Engineer: The target is a DUF5329 domain-containing protein from Chitinivorax, possibly just one domain of it: MMNKPIMWVALAAAGLIGSAQAALDPDSAHEVEDLLKRMGQSGCTFVHNGDAHTAKEAVAHLRLKLEKAGHRLRTTEDFIDQLASKSNLTGRPYLLRCVGLPEMQSARWLRAELKWMRHRSAAE

The starting binder is a nanobody: QVQLQESGGGLVQAGGSLRLSCAASGSISSIDAMTWYRQAPGKQREWVATMLKSGGKFYASSVEGRFTLSRDNAKNTVYLQMNSLKPEDTAVYYCNLRQGGASYWGQGTQVTVSS

Predicted complex (target, then binder):
């Protein structure tokens, strides 16, 4: 009978997983998801590097950025400022065209929506 | 099919306040935006402020901090509270409603700010 030592360090790996911090805090994760839903339902055109995109395309693009870089964010403001405001490649601001609004920076629109979302939550 | 009735314009001295109202009636279903524009003599019409369906509020930089939108959903009415008025705010103010791909305009209300 050959005795094999059982050296399972799976407990150490579980400890490392348990120490990992969420990229966004839970409240900010909810806010980011709600902002993305509002973008997708806005009917606005989003302009990235001079190219016009549908709201659905713009949301898909931001979800890709969030997947790649979201681990570096903690707050909803971090998401707006670092991922949703401008092209990482060219530095050009993302712009938004909505019915009833002049063209503006997408970040301005997102901050206004966030303010409204938080106002409604506080009034509960 | 949508009618807009504007009110609250008038003559006021610089530093004064006015409150404009835009009441919508008729075939109201799902309003996308209610917007204030203004047009001064000899100038192009200028965007002032917009209330979106979501409740989001947006203002031109020239009025931000001085003008405030509010609404009464039961009356289908949007208000523009105009504080710290300046002579350059003198214009005809128009309400616009966007719904179902269509745009509806009020007749305008005159705001005159004397120095």
């Amino acid at each position: 009978m050959m005795n094999k030592p059982i050296m399972w360090v799976a407990l150490a790996a579980a400890g490392l997983i348990g120490s990992a911090q969420a990229a966004l805090d839970p409240d900010s994760a909810h806010e980011v998801e709600d902002l993305l839903k509002r973008m997708g339902q806005s009917g606005c055109t989003f302009v990235h590097n001079g190219d016009a995109h549908t709201a659905k395309e713009a949301v898909a693009h931001l979800r890709l950025k969030l997947e790649k870089a979201g681990h570096r964010l903690r707050t909803t403001e971090d998401f707006i400022d670092q991922l949703a405001s401008k092209s990482n490649l060219t530095g050009r601001p993302y712009l938004l065209r909505c019915v009833g609004l002049p063209e503006m920076q997408s970040a301005r629109w997102l901050r206004a929506e966030l303010k409204w979302m938080r106002h409604r939550s506080a009034a509960e | 099919q949508v009618q807009l009735q504007e009110s609250g314009g008038g003559l006021v001295q610089a530093g004064g306040s006015l409150r404009l109202s835009c009441a919508a009636s008729g075939s109201i279903s799902s309003i996308d935006a209610m917007t204030w524009y203004r047009q001064a003599p000899g100038k192009q019409r200028e965007w002032v402020a917009t209330m979106l369906k979501s409740g989001g509020k947006f203002y031109a930089s020239s009025v931000e901090g001085r003008f405030t939108l509010s609404r009464d959903n039961a009356k289908n009415t949007v208000y523009l509270q105009m504080n710290s008025l300046k002579p350059e705010d003198t214009a005809v103010y128009y309400c616009n409603l966007r719904q179902g791909g269509a745009s509806y305009w009020g007749q305008g209300t005159q705001v005159t700010v004397s120095s």

Where does it sit?

Analyst: Against a target loop bearing V99, G100, L101, P102 and M104, and a helical surface bearing R38, R108, W109, A112, E113 and W116. Numbering is sequential along each chain, with no antibody scheme. Every structure and binding effect here is a computed prediction, not a measurement.

Engineer: Swaps are in the binder, each variant built on the current lead. What does A33G do? A33, in CDR1, grazes the target's V99.

Analyst: Predicted binding is about the same, so the starting design stays. Glycine makes no steady contact, which suggests the alanine's methyl contributes little.

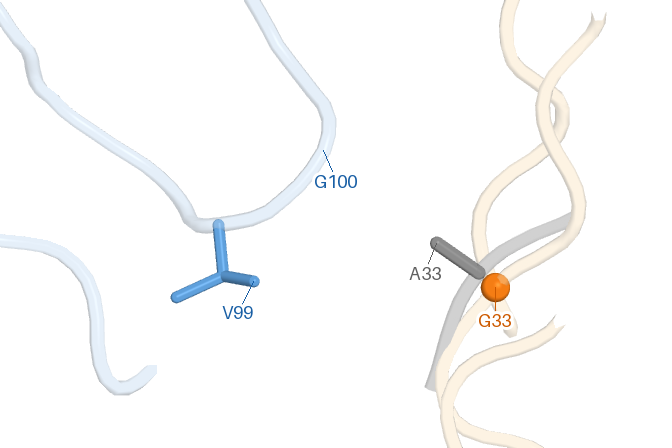
A33G near target V99 and G100, with the old side chain gray, the new one orange and target residues blue. Throughout, dashed lines are the polar contacts of just the one model drawn; the text counts only contacts that most of the models share.

Engineer: And S54D+G55N+F58M+R98V? In CDR2, S54 hydrogen-bonds to target E113 and, through backbone, W116. G55 brushes W116, and F58 lies against L101, M104, W109 and A112. In CDR3, R98 rests on target V99.

Analyst: That is a poorer predicted binder, with no reliable placement on the target. Aspartate might repel E113, but the swaps can't be separated.

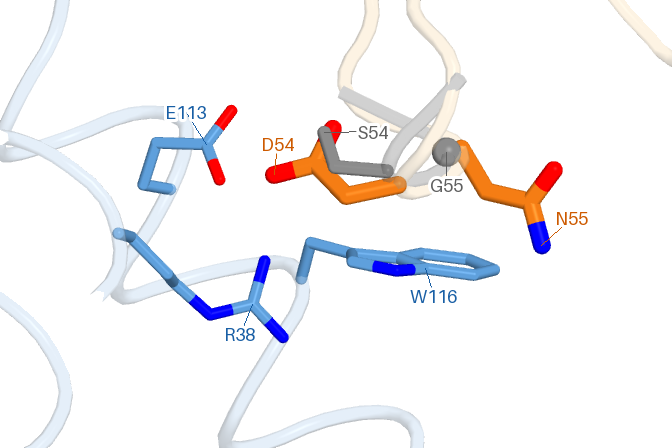
S54D and G55N laid onto the earlier pose, with target R38, E113 and W116.

Engineer: What about R98H alone, at that contact with target V99?

Analyst: Predicted binding is far stronger, and this becomes the current lead. Histidine is shorter than arginine and mostly uncharged, but it rests on the same valine, so the contacts don't explain the gain.

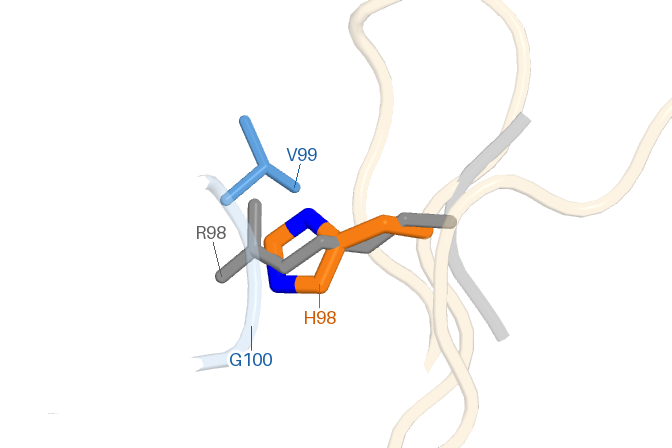
R98H beside target V99 and G100.

Engineer: Then T35F? T35, in CDR1, hydrogen-bonds to the backbone of target G100.

Analyst: It is a much poorer predicted binder, and its position is uncertain. Phenylalanine has no hydroxyl to make that bond, and its ring probably crowds the target loop.

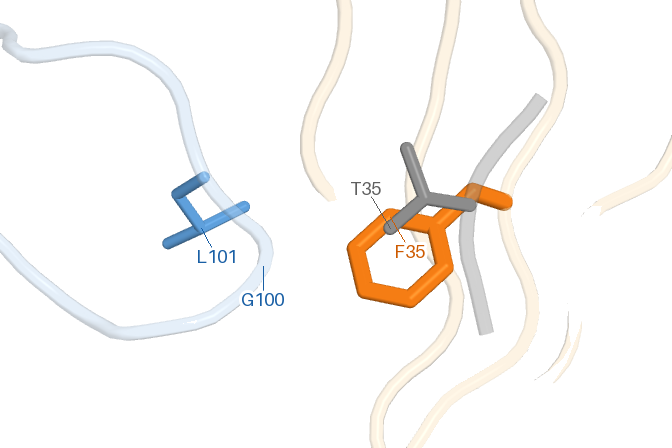
T35F with target G100 and L101.

Engineer: How about A33S+S54W+F58T+Y59W? A33 skims target V99 and G100, S54 bonds to E113, and F58 covers the hydrophobic patch around L101 and W109. Y59, in CDR2, makes a backbone hydrogen bond to R108.

Analyst: Predicted binding is far weaker, with no dependable pose. Threonine may leave the patch exposed, or the tryptophans may not fit; no single swap can be blamed.

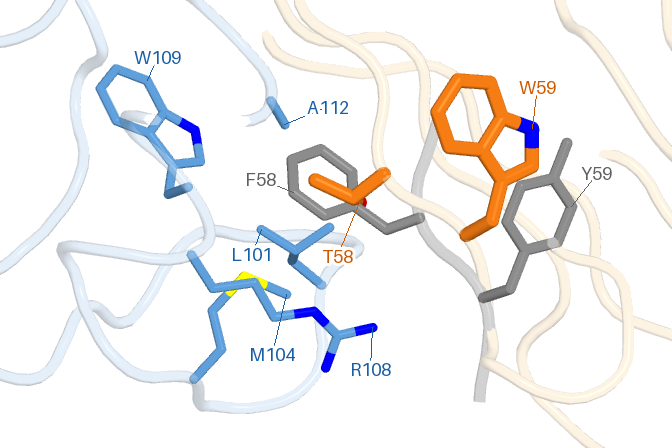
F58T and Y59W with target L101, M104, R108, W109 and A112.

Engineer: And L52F+S54H+F58T+H98F? L52, in CDR2, leans on target L101, S54 bonds to E113, F58 covers the patch, and H98 meets V99.

Analyst: This variant is a far poorer predicted binder and has no trustworthy placement. It shares F58T with the previous one, which casts suspicion on that swap, though the added rings could also be responsible.

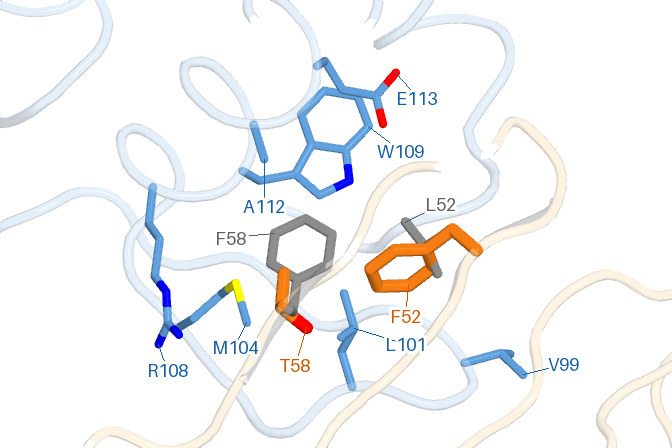
L52F and F58T laid onto the earlier pose, with target V99, L101, M104, R108, W109, A112 and E113.

Engineer: What does T35S do to the hydrogen bond with target G100?

Analyst: Predicted binding is essentially unchanged, and the current lead keeps T35. Serine makes the same bond. Taken with T35F, this suggests a small hydroxyl side chain matters, while threonine's methyl is optional.

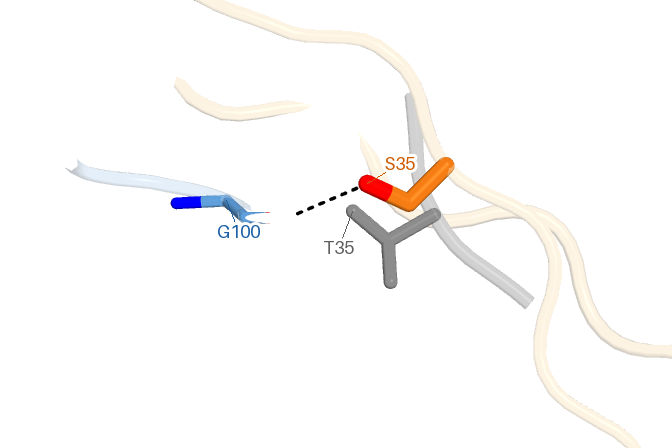
T35S beside target G100.

Engineer: And H98L, where histidine sits against target V99?

Analyst: Predicted binding is much weaker. Leucine still meets V99, but the binder's T35 loses its bond to G100. Pairing hydrophobic side chains sounds sensible, yet here it may shift how the target loop is seated.

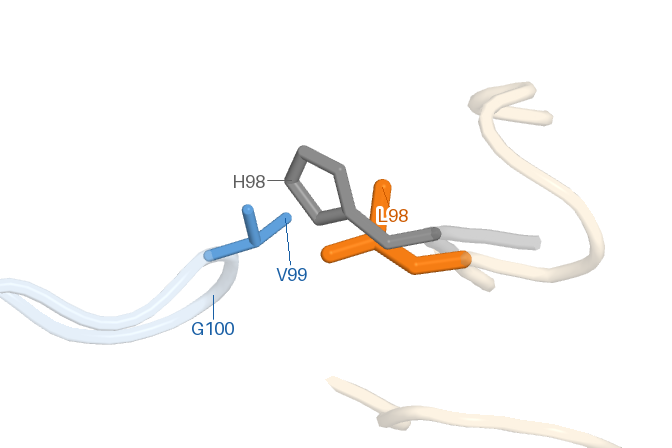
H98L with target V99 and G100.

Engineer: What about F58E? The ring lies on target L101, M104, W109 and A112.

Analyst: That makes a far poorer predicted binder, with no convincing pose. Burying a carboxylate against hydrophobic residues strips away its water, a likely cost that the target's nearby R108 apparently can't repay.

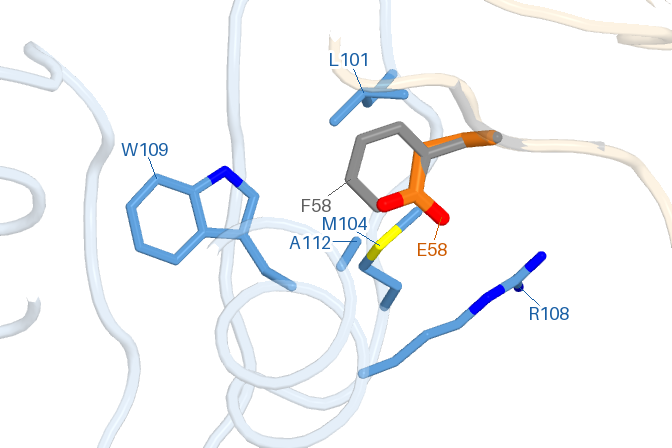
F58E laid onto the earlier pose, with target L101, M104, R108, W109 and A112.

Engineer: And L52F by itself, at the contact with target L101?

Analyst: Predicted binding turns out far weaker. The ring reaches target C98 as well as L101, but the binder's T35 again loses its bond to G100. Extra bulk probably nudges the loop away. This swap may also account for some of the loss in the earlier combination containing it.

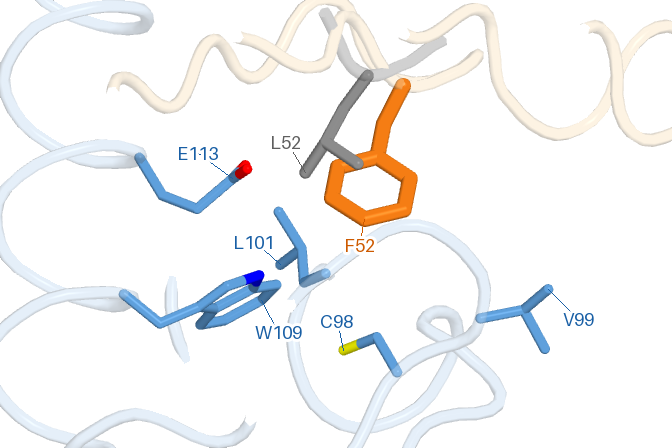
L52F with target C98, V99, L101, W109 and E113.

Engineer: How does F58L fare, replacing the ring over target L101, M104, W109 and A112?

Analyst: It is a better predicted binder and becomes the current lead, carrying H98 and L58. Leucine keeps those contacts and also lies against R108. Unlike glutamate it stays hydrophobic, and its branched shape may fit the patch more closely than a flat ring.

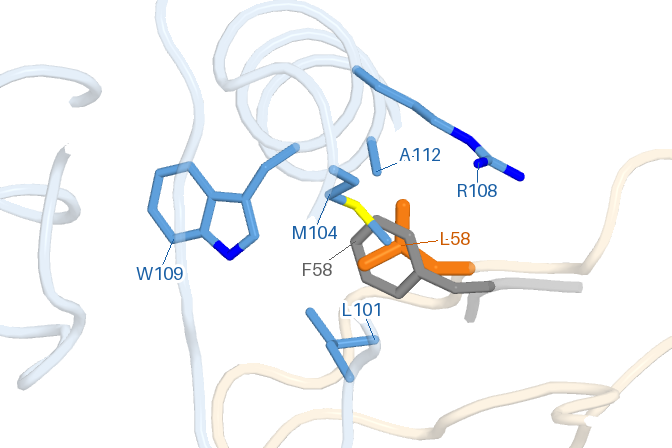
F58L with target L101, M104, R108, W109 and A112.

Engineer: Then Y59Q, at the backbone hydrogen bond to target R108?

Analyst: Predicted binding hardly moves, so Y59 stays. Glutamine preserves the bond, as one would expect when the binder's main chain supplies it.

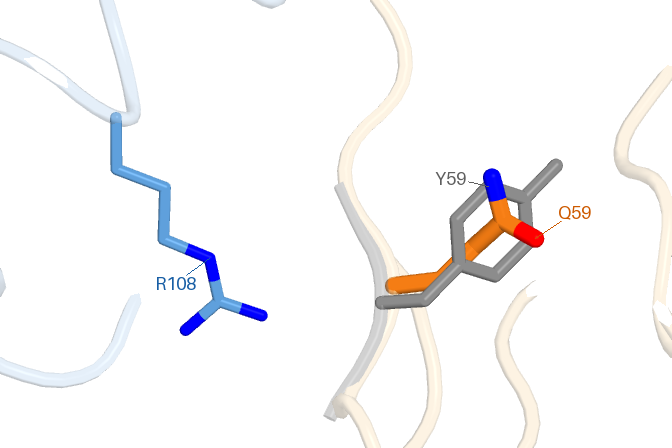
Y59Q beside target R108.

Engineer: What about T50F+G55L+G56Q+H98N? In CDR2, T50 bonds to the backbone of target G100 and touches L101. G55 brushes W116, G56 grazes E113 and W116, and H98 rests on V99.

Analyst: The result is a much poorer predicted binder whose placement is unresolved. T50F trades a hydroxyl for a ring beside G100, as T35F does, so it is a plausible cause, though not an isolated one.

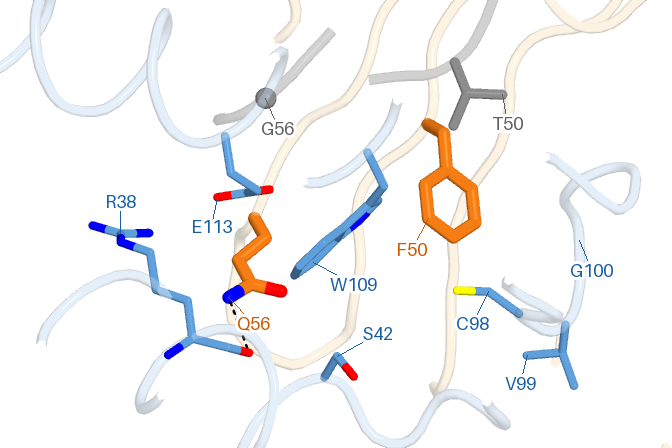
T50F and G56Q with target R38, S42, C98, V99, G100, W109 and E113.

Engineer: And S30N+T35S+G56V+H98R? S30, in CDR1, has no lasting target contact. T35 bonds to G100, G56 skims E113 and W116, and H98 meets V99.

Analyst: Predicted binding is stronger, and all these swaps enter the current lead. N30 stays clear of the target, S35 keeps the bond, and R98 rests on V99. V56 now nestles against A112, E113 and W116, while the binder's S54 loses its bonds to E113 and W116.

Valine's new packing may outweigh that loss, but nothing isolates it. Arginine also returns despite histidine's earlier advantage, so either that preference depends on the surroundings or the other swaps compensate.

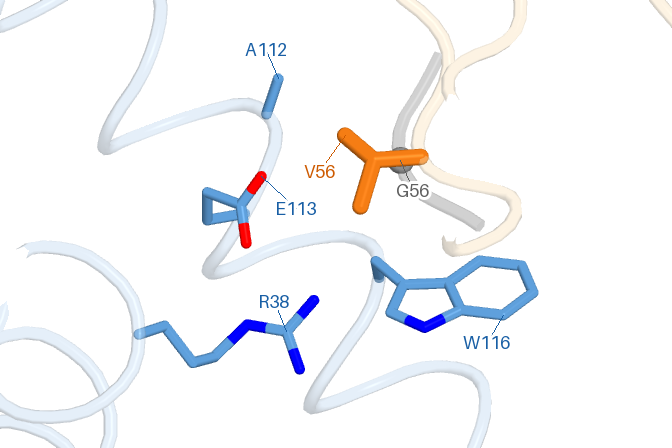
G56V with target R38, A112, E113 and W116.

Engineer: What does G55D do? The glycine only brushes target W116.

Analyst: It is an equally good predicted binder, or nearly so, and G55 stays. Aspartate makes the same glancing contact, probably leaving its charge in water.

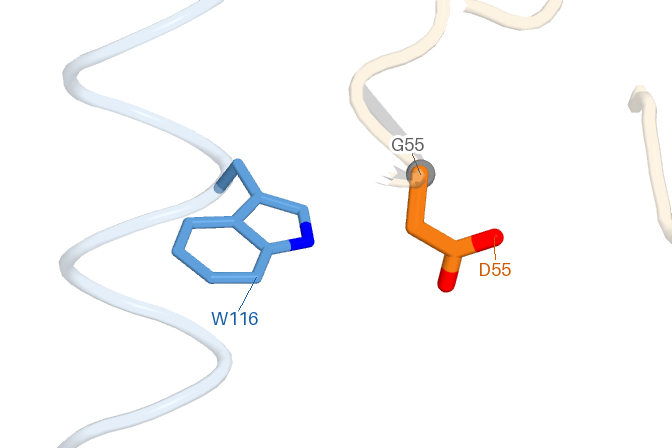
G55D near target W116.

Engineer: And G55Y, at that same light contact with W116?

Analyst: Predicted binding is again about level, and the current lead stands. Even tyrosine only skims the tryptophan. Tolerance of both a charge and a ring suggests an exposed position at the rim.

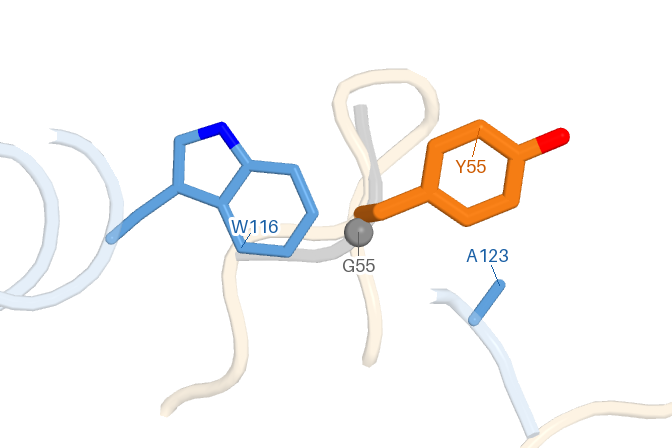
G55Y with target W116 and A123.

Engineer: How about S35T+V56G+K57T+R98K? S35 bonds to target G100, and V56 sits against A112, E113 and W116. K57, in CDR2, grazes A112, and R98 rests on V99.

Analyst: Predicted binding is weaker. T35 keeps the bond, T57 still grazes A112, and K98 touches V99 and G100. The binder's S54 regains its bonds and L52 reaches W109, but G56 makes only faint contact with E113 and W116. That fits the idea that valine's packing is worth more than those bonds, although the other swaps could contribute.

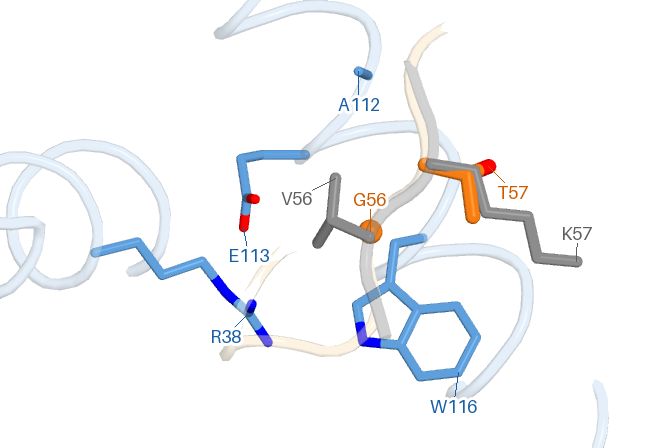
V56G and K57T with target R38, A112, E113 and W116.

Engineer: And L52N+S54R+V56T+Y59T? L52 leans on target L101, S54 lightly touches R38 and W116, V56 lies on A112, E113 and W116, and Y59 bonds to R108 through its backbone.

Analyst: This is a far poorer predicted binder. N52 bonds to E113 in place of packing against L101. R54 bonds to target Q41 but brings its positive charge near R38. T56 keeps valine's contacts and adds a bond to E113, and T59 keeps the backbone bond. Lost hydrophobic contact and charge repulsion may together outweigh the new hydrogen bonds.

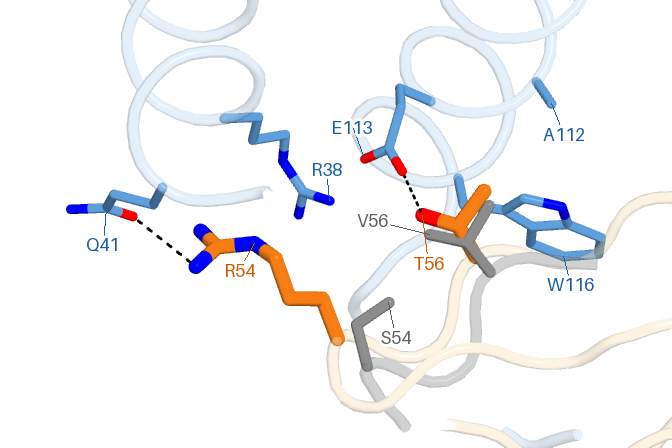
V56T and S54R with target R38, Q41, A112, E113 and W116.

Engineer: Which design is best overall?

Analyst: The current lead, which differs from the start by S30N+T35S+G56V+F58L and has arginine back at 98. It is a far better predicted binder than the start, with a confidently modelled interface: QVQLQESGGGLVQAGGSLRLSCAASGSISNIDAMSWYRQAPGKQREWVATMLKSGVKLYASSVEGRFTLSRDNAKNTVYLQMNSLKPEDTAVYYCNLRQGGASYWGQGTQVTVSS

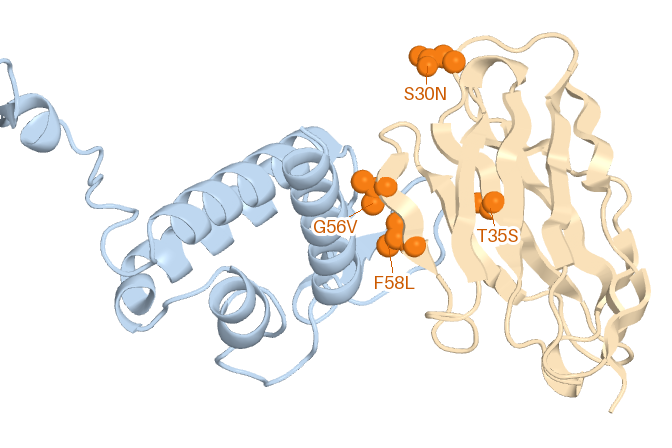
The whole final complex, target pale blue and binder pale orange, with side chains that differ from the start as orange spheres.

Engineer: So what does this target want from a binder?

Analyst: The predictions favor small hydroxyl side chains facing the backbone of target G100: serine or threonine at binder position 35, alongside T50. They favor moderate hydrophobic side chains around it, with L52 on target L101, L58 on the L101, M104, W109 and A112 patch, and probably V56 against A112, E113 and W116. The binder's framework W47 also lies against L101, P102 and M104, though no variant tests it.

At binder position 98, facing target V99, histidine and arginine each appear in leads, while leucine fares badly. Position 59 holds target R108 through its backbone and accepts glutamine, and position 55 looks permissive.

The predictions argue against phenylalanine at binder positions 35 or 52, glutamate at 58, and shifts that break the bond from 35 to target G100. More tentatively, they discourage a ring at 50, a polar residue at 52, and a positive charge at 54 beside the target's R38.